The starting design is a helical minibinder of 88 residues that lays its first helix across a DUF1330 domain-containing protein from Actinomycetes, with its third helix touching alongside. All structures and binding outcomes here are computer predictions, not measurements.

Target sequence: MSAYVVIDLDVADAEGFQQYIDGVTPLIDKVGARNILVDPGTETLEGDWNPPTLVIHEFPSKQAVLDFWNSPEYEPYKDLRRKYSTVKVVVAEAN

Starting binder sequence: SDAEKASKVENAFVVFVVLLQEIKKAVATEKLSEADKERHTREILEGFRETLAAMKKAAGGNKELFEKAEAKLIEYRDEVLEMVREAN

In silico complex, binder last:
């Protein structure tokens, strides 16, 4: 496993956000990604970064992340996600 | 502030949503033994208890905020408990 998607997630409406989770889970499973953590209680050790929820997914590769992110199947879920949450997302490669 | 407390309560809820999705997936894709159903029931109840404690802390003494969140969490808990009970 060679890439990690790190998500600073602020859910405004968890009930509405469930629709997003339900819809994207099959897509994420299909590409071989897995959830590493979901943590609404992170503790800042240094700097001004306070994620309301931190989420990490592992993907088979950085290219797999980019293909998923830009796929037509995922595209409508971007709007659904934005309706119920705000995110800052990066992909990083494993060493 | 009350807005910050509301945000923390919503984000505490996310962990329970994720747990419930994993259980819904198991219910939809597996044939569950009675032992499986009992295990999932225990998982739901423990997740509920942990999430409720986190919501209470996040609400920071705002009783109305906590009680509203608690009511929603109970509805979610009961829906998935029913799915587990009726599985297969």
């Amino acid at each position: 496993m060679s890439a990690y998607v790190v998500i600073d997630l602020d859910v405004a409406d968890a009930e509405g956000f469930q629709q997003y989770i339900d819809g994207v889970t099959p897509l994420i499973d299909k590409v071989g990604a897995r959830n590493i953590l979901v943590d609404p209680g992170t503790e800042t050790l240094e700097g001004d970064w306070n994620p309301p929820t931190l989420v990490i997914h592992e993907f088979p590769s950085k290219q797999a992340v980019l293909d998923f992110w830009n796929s037509p199947e995922y595209e409508p879920y971007k709007d659904l996600r934005r309706k119920y949450s705000t995110v800052k997302v990066v992909v990083a490669e494993a060493n | 502030s009350d807005a910050e407390k509301a945000s923390k309560v919503e984000n505490a809820f996310v962990v329970f949503v994720v747990l419930l999705q994993e259980i819904k997936k198991a219910v939809a894709t597996e044939k569950l033994s009675e032992a499986d159903k009992e295990r999932h029931t225990r998982e739901i109840l423990e997740g509920f208890r942990e999430t409720l404690a986190a919501m209470k802390k996040a609400a920071g003494g705002n009783k109305e905020l906590f009680e509203k969140a608690e009511a929603k969490l109970i509805e979610y808990r009961d829906e998935v408990l029913e799915m587990v009970r009726e599985a297969n």

Early in the binder's first helix, Ser7, Glu10 and Asn11 make hydrogen bonds to the target. Next come Phe13, Val14, Val15, Val17 and Val18, which cover a largely nonpolar surface that includes target Val11, Ala14, Ile21, Val38 and Pro40. Further along, binder Gln21 and Lys25 meet a target helix, and Tyr76 reaches the beginning of that same helix from the binder's third. This design is our first reference, and a mutant takes over that role only by ranking above it.

How does the binder mutant Asn11Val compare with the reference in affinity for the target?

Prediction: It falls short. Binder Asn11 hydrogen-bonds to target Asp10, Thr53 and the backbone of Val11, while resting against target Val11 and Pro52. With valine, the model finds no reliable placement for the binder. A valine side chain can neither donate nor accept a hydrogen bond, which probably accounts for the loss.

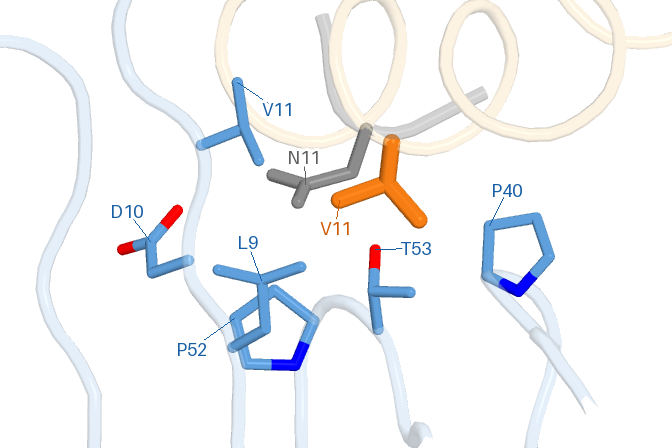
Asn11Val is laid onto the reference pose near target Asp10, Val11 and Thr53, with the old side chain gray, the new one orange and target residues blue. Throughout, dashed lines are the polar contacts of just the one model drawn; some don't hold up in repeat predictions, and the text doesn't count them.

Is the effect of Phe13Tyr on affinity enhancing, neutral or detrimental?

Prediction: Neutral. Both rings lie against target Ala14, and the tyrosine hydroxyl adds a hydrogen bond to target Gln18. That bond may do little more than replace the ones both groups would make with water. Phe13 stays.

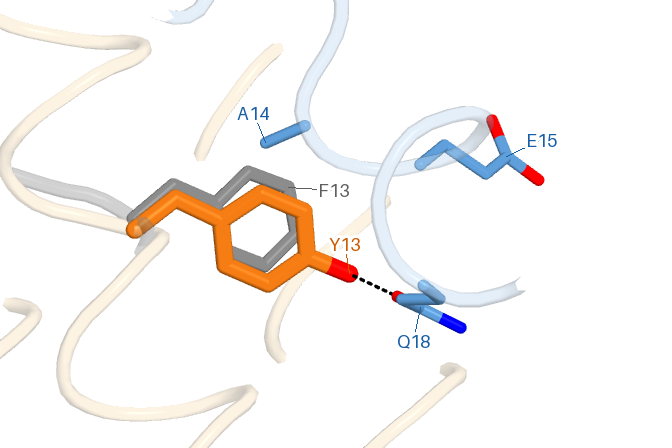
Phe13Tyr is shown with target Ala14, Glu15 and Gln18.

How would you characterise the binding outcome of Gln21Ile?

Prediction: Impaired binding. Binder Gln21 leans on target Ile21 and Asp22, whereas the mutant's position on the target is uncertain. Isoleucine might suit the nonpolar neighbour, but it offers the aspartate no polar partner, and its branched shape may fit poorly.

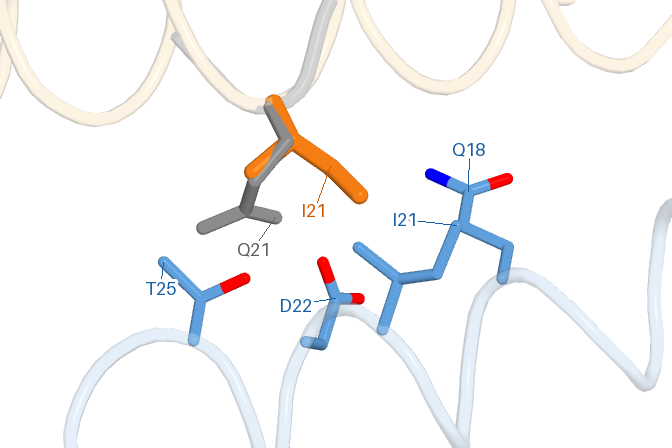
Gln21Ile is shown with target Gln18, Ile21, Asp22 and Thr25.

Where does Asn11Phe stand against the reference?

Prediction: It binds less well. No dependable pose emerges to replace the one in which asparagine bonds to target Asp10, Val11 and Thr53. Like valine, phenylalanine lacks the polar groups for those bonds, and its extra surface apparently does not compensate.

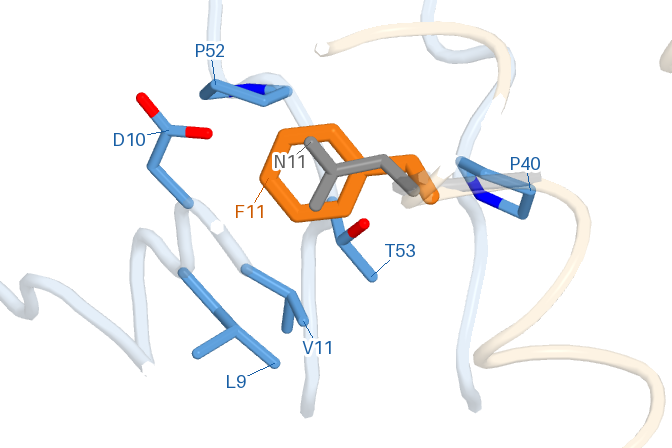
Asn11Phe is laid onto the reference pose near target Asp10, Val11, Pro52 and Thr53.

Would you class Tyr76Trp, on the binder's third helix, as enhancing, neutral or detrimental?

Prediction: Strongly enhancing. Tyrosine lies against target Glu15 and Gln18, while tryptophan covers Ala14 and Glu15. Binder Glu10 also gains close contact with target Val11, Asp13 and Ala14. The broader ring may cover the start of the target helix better and help seat the binder against the adjoining loop. This mutant becomes the reference.

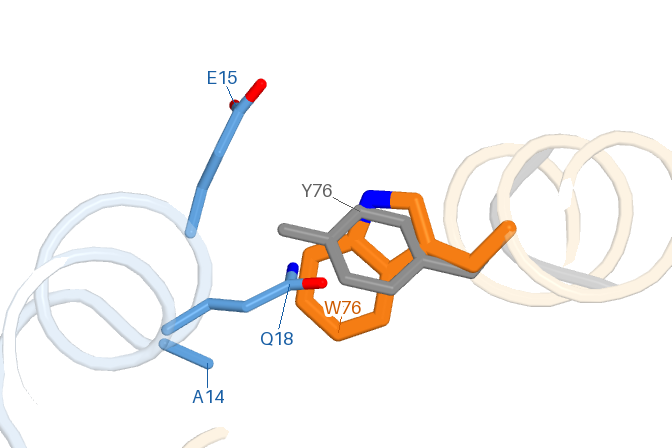
Tyr76Trp is shown with target Ala14, Glu15 and Gln18.

What does Glu10Trp do to binding?

Prediction: Greatly impaired binding. Binder Glu10 fits along the target from Val11 to Ala14 and hydrogen-bonds to the Ala14 backbone, despite the like charge of target Asp13 nearby. With tryptophan, the model cannot place the binder with any certainty. Losing that bond and adding a bulky ring probably outweigh any relief from repulsion.

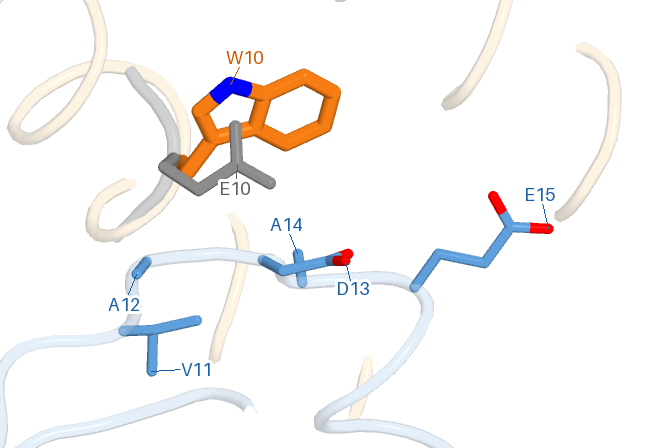
Glu10Trp is laid onto the reference pose beside target Val11 through Glu15.

How does Gln21Ser compare with the reference in affinity?

Prediction: It outperforms the reference. Glutamine at this stage rests against target Ile21, Asp22 and Thr25 without hydrogen-bonding to them. Serine bonds to Asp22, Thr25 and the backbone of Ile21, so its short side chain seems to put a hydroxyl at a suitable distance from the target helix. Elsewhere, binder Lys24 comes into contact with target Asp22, and binder Lys72 loses a salt bridge to target Glu15. Ser21 is carried forward with Trp76.

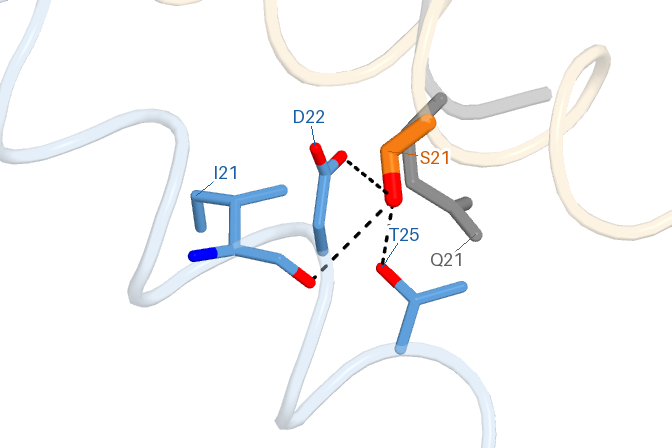
Gln21Ser is shown with target Ile21, Asp22 and Thr25.

Is Lys25Ile enhancing, neutral or detrimental at the interface?

Prediction: Neutral. Binder Lys25 touches target Pro26 and forms a salt bridge with Asp29. Isoleucine gives up the bridge and sits against target Thr25 and Pro26. Either the nonpolar contact offsets the loss or the bridge is worth little, and the reference stays as it is.

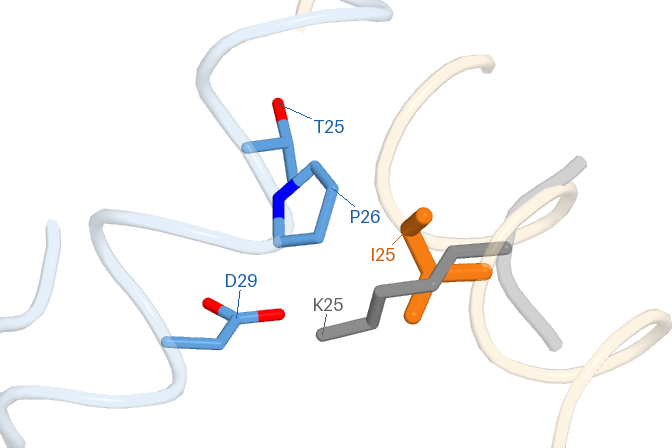
Lys25Ile is shown with target Thr25, Pro26 and Asp29.

What is the binding outcome when Ala12Gly and Lys25Thr are made together?

Prediction: Improved binding. Binder position 12 only grazes target Pro40, whether as alanine or as glycine. Threonine at binder position 25 keeps the contact with target Pro26 but has no salt bridge to Asp29. These contacts do not explain the gain, and neither replacement can be credited alone. Both enter the reference.

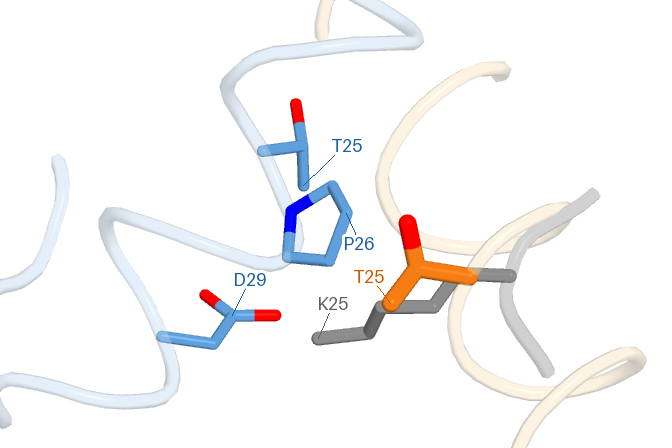
Lys25Thr is shown with target Thr25, Pro26 and Asp29.

How does Asn11Ser measure up to the reference?

Prediction: It falls short. Serine loses asparagine's hydrogen bonds and merely brushes target Pro40, Pro52 and Thr53. Binder Glu10, Val14 and Val17 also lose contact with target Val11, Leu9 and Ile21, respectively. Polarity alone seems insufficient here, and the site probably needs the reach of an amide that can engage several partners at once.

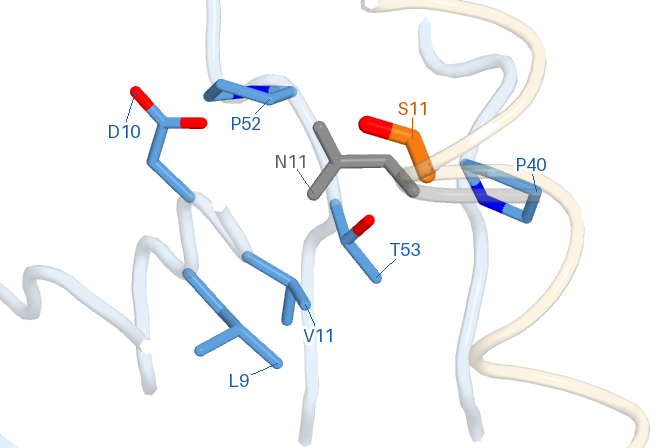
Asn11Ser is shown with target Asp10, Val11, Pro40, Pro52 and Thr53.

Which describes the effect of Val15Asp on affinity: enhancing, neutral or detrimental?

Prediction: Strongly detrimental. Binder Val15 sits against target Val38 and Pro40, and the aspartate mutant yields no trustworthy arrangement of the complex. A likely reason is that a carboxylate would have to shed water to occupy this nonpolar patch, with nothing there to satisfy its charge.

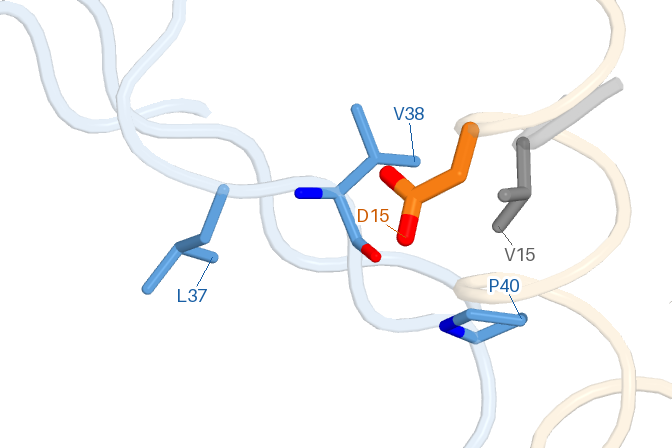
Val15Asp is laid onto the reference pose near target Leu37, Val38 and Pro40.

How would you characterise binding with Val15Leu?

Prediction: Essentially unchanged binding. Leucine keeps the contact with target Val38, though not with Pro40. Taken with the aspartate result, this suggests that nonpolar character matters more here than exact shape. Val15 stays.

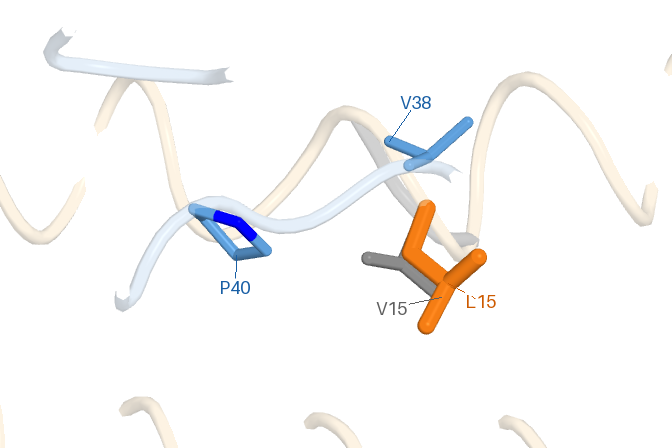
Val15Leu is shown with target Val38 and Pro40.

Where does Ser21Asn stand relative to the reference?

Prediction: It binds less well. Asparagine still hydrogen-bonds to target Asp22 and Thr25, but lacks serine's bond to the backbone of target Ile21. Binder Val15 also parts from target Val38, and binder Thr25 from target Pro26. The larger side chain may hold the helix slightly away, which would also fit serine's advantage over glutamine and the poor showing of isoleucine.

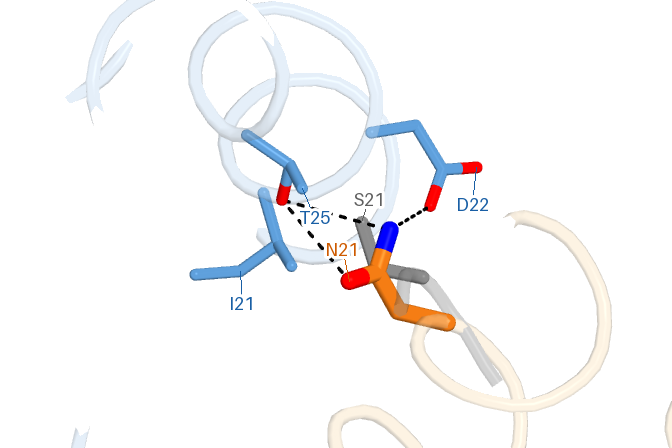
Ser21Asn is shown with target Ile21, Asp22 and Thr25.

Should we expect Glu10Phe to be enhancing, neutral or detrimental?

Prediction: Strongly detrimental. Phenylalanine only skims target Val11, Ala12 and Ala14, where glutamate fits closely and bonds to the backbone. Binder Lys24 also loses a hydrogen bond to target Gln18. Binder Val14 gains contact with target Phe17, and binder Lys72 regains its salt bridge to target Glu15, but these do not make up the difference. As with tryptophan, a ring seems a poor substitute for a hydrogen-bond acceptor here.

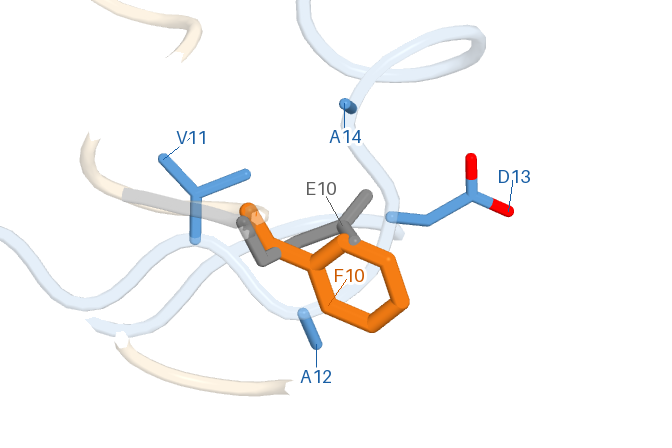
Glu10Phe is shown with target Val11, Ala12, Asp13 and Ala14.

What happens to binding with Phe13Leu?

Prediction: Binding is about the same. Leucine rests on target Ala14 as phenylalanine does, so the ring appears dispensable. Binder Val14 gains contact with target Phe17, while binder Glu75 comes near the like charge of target Glu15. Binder Glu10 loses its close fit against target Val11, Asp13 and Ala14, which hints that its hydrogen bond matters more than its packing. The reference keeps Phe13.

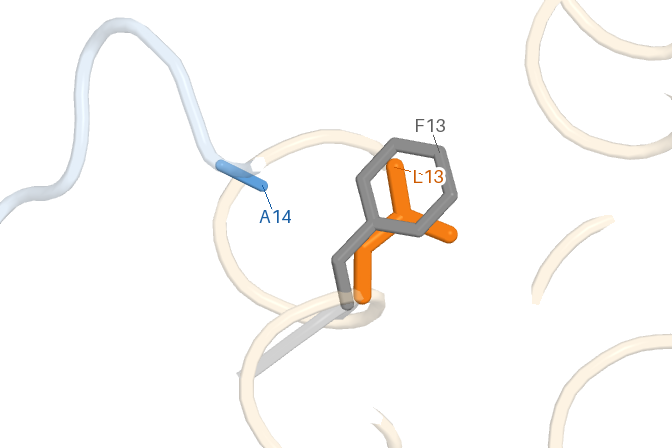
Phe13Leu is shown with target Ala14.

How does a mutant carrying both Asn11Phe and Ser21Lys compare with the reference?

Prediction: It falls far short. In the reference, binder Asn11 bonds to target Asp10, Val11 and Thr53, and binder Ser21 to target Ile21, Asp22 and Thr25. With both replaced, the model settles on no convincing pose, plausibly because both polar anchors are disturbed. Asn11Phe alone sets the starting design back, but the share due to Ser21Lys cannot be separated out.

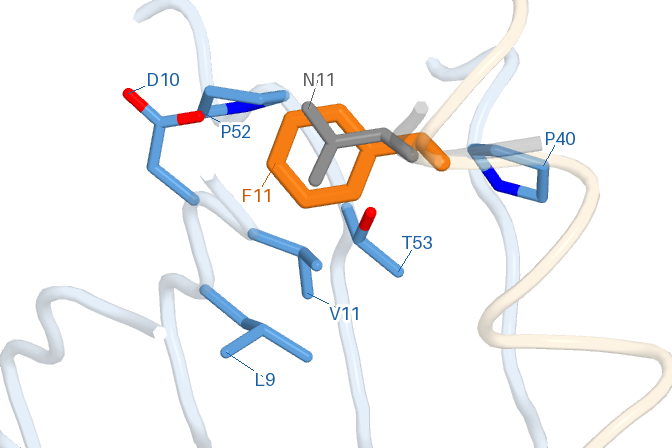
Asn11Phe is laid onto the reference pose near target Asp10, Val11, Pro52 and Thr53.

Is the effect of Lys24Leu on affinity enhancing, neutral or detrimental?

Prediction: Strongly detrimental. Binder Lys24 hydrogen-bonds to target Gln18 and forms a salt bridge with Asp22, whereas leucine makes no lasting contact with the target. The salt bridge from binder Lys72 to target Glu15 returns without rescuing the mutant. Lysine's length and positive charge probably let it engage a polar patch that leucine cannot use.

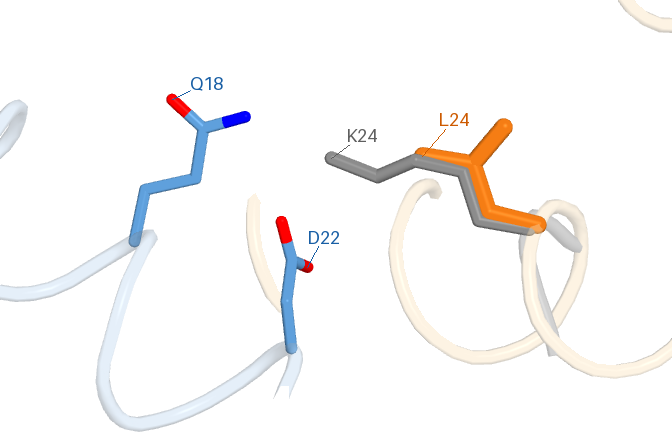
Lys24Leu is shown with target Gln18 and Asp22.

The best design overall carries Ala12Gly, Gln21Ser, Lys25Thr and Tyr76Trp. It is predicted to bind far better than the starting design, and its interface is modelled with confidence.

Final binder sequence: SDAEKASKVENGFVVFVVLLSEIKTAVATEKLSEADKERHTREILEGFRETLAAMKKAAGGNKELFEKAEAKLIEWRDEVLEMVREAN

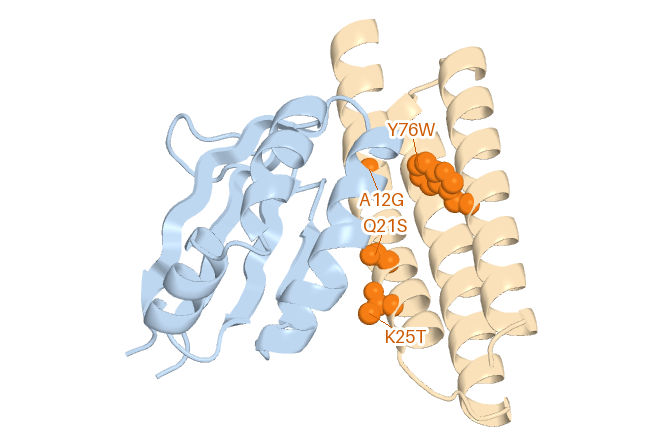
The whole final complex is shown with the target pale blue, the binder pale orange and the side chains that differ from the start as orange spheres.

What, then, does this target want from a binder? The predictions favour a helix with a nonpolar middle and well-fitted polar groups on either side. On one side, binder Glu10 bonds to the backbone of target Ala14, and binder Asn11 to target Asp10, Val11 and Thr53. On the other, a small serine at binder position 21 bonds to target Ile21, Asp22 and Thr25, while a long, positive lysine at 24 reaches target Gln18 and Asp22. Between them, binder valines 14, 15, 17 and 18 cover the surface around target Leu9, Val11, Ile21, Val38 and Pro40. From the third helix, tryptophan at 76 is much preferred to tyrosine and lies over target Ala14 and Glu15.

The predictions leave some freedom in the binder, since leucine serves at 13 or 15, and position 25 can do without its salt bridge. They argue against aromatic rings at 10, nonpolar or shorter side chains at 11, a negative charge at 15, larger residues in place of serine at 21, and trading the lysine at 24 for a nonpolar side chain.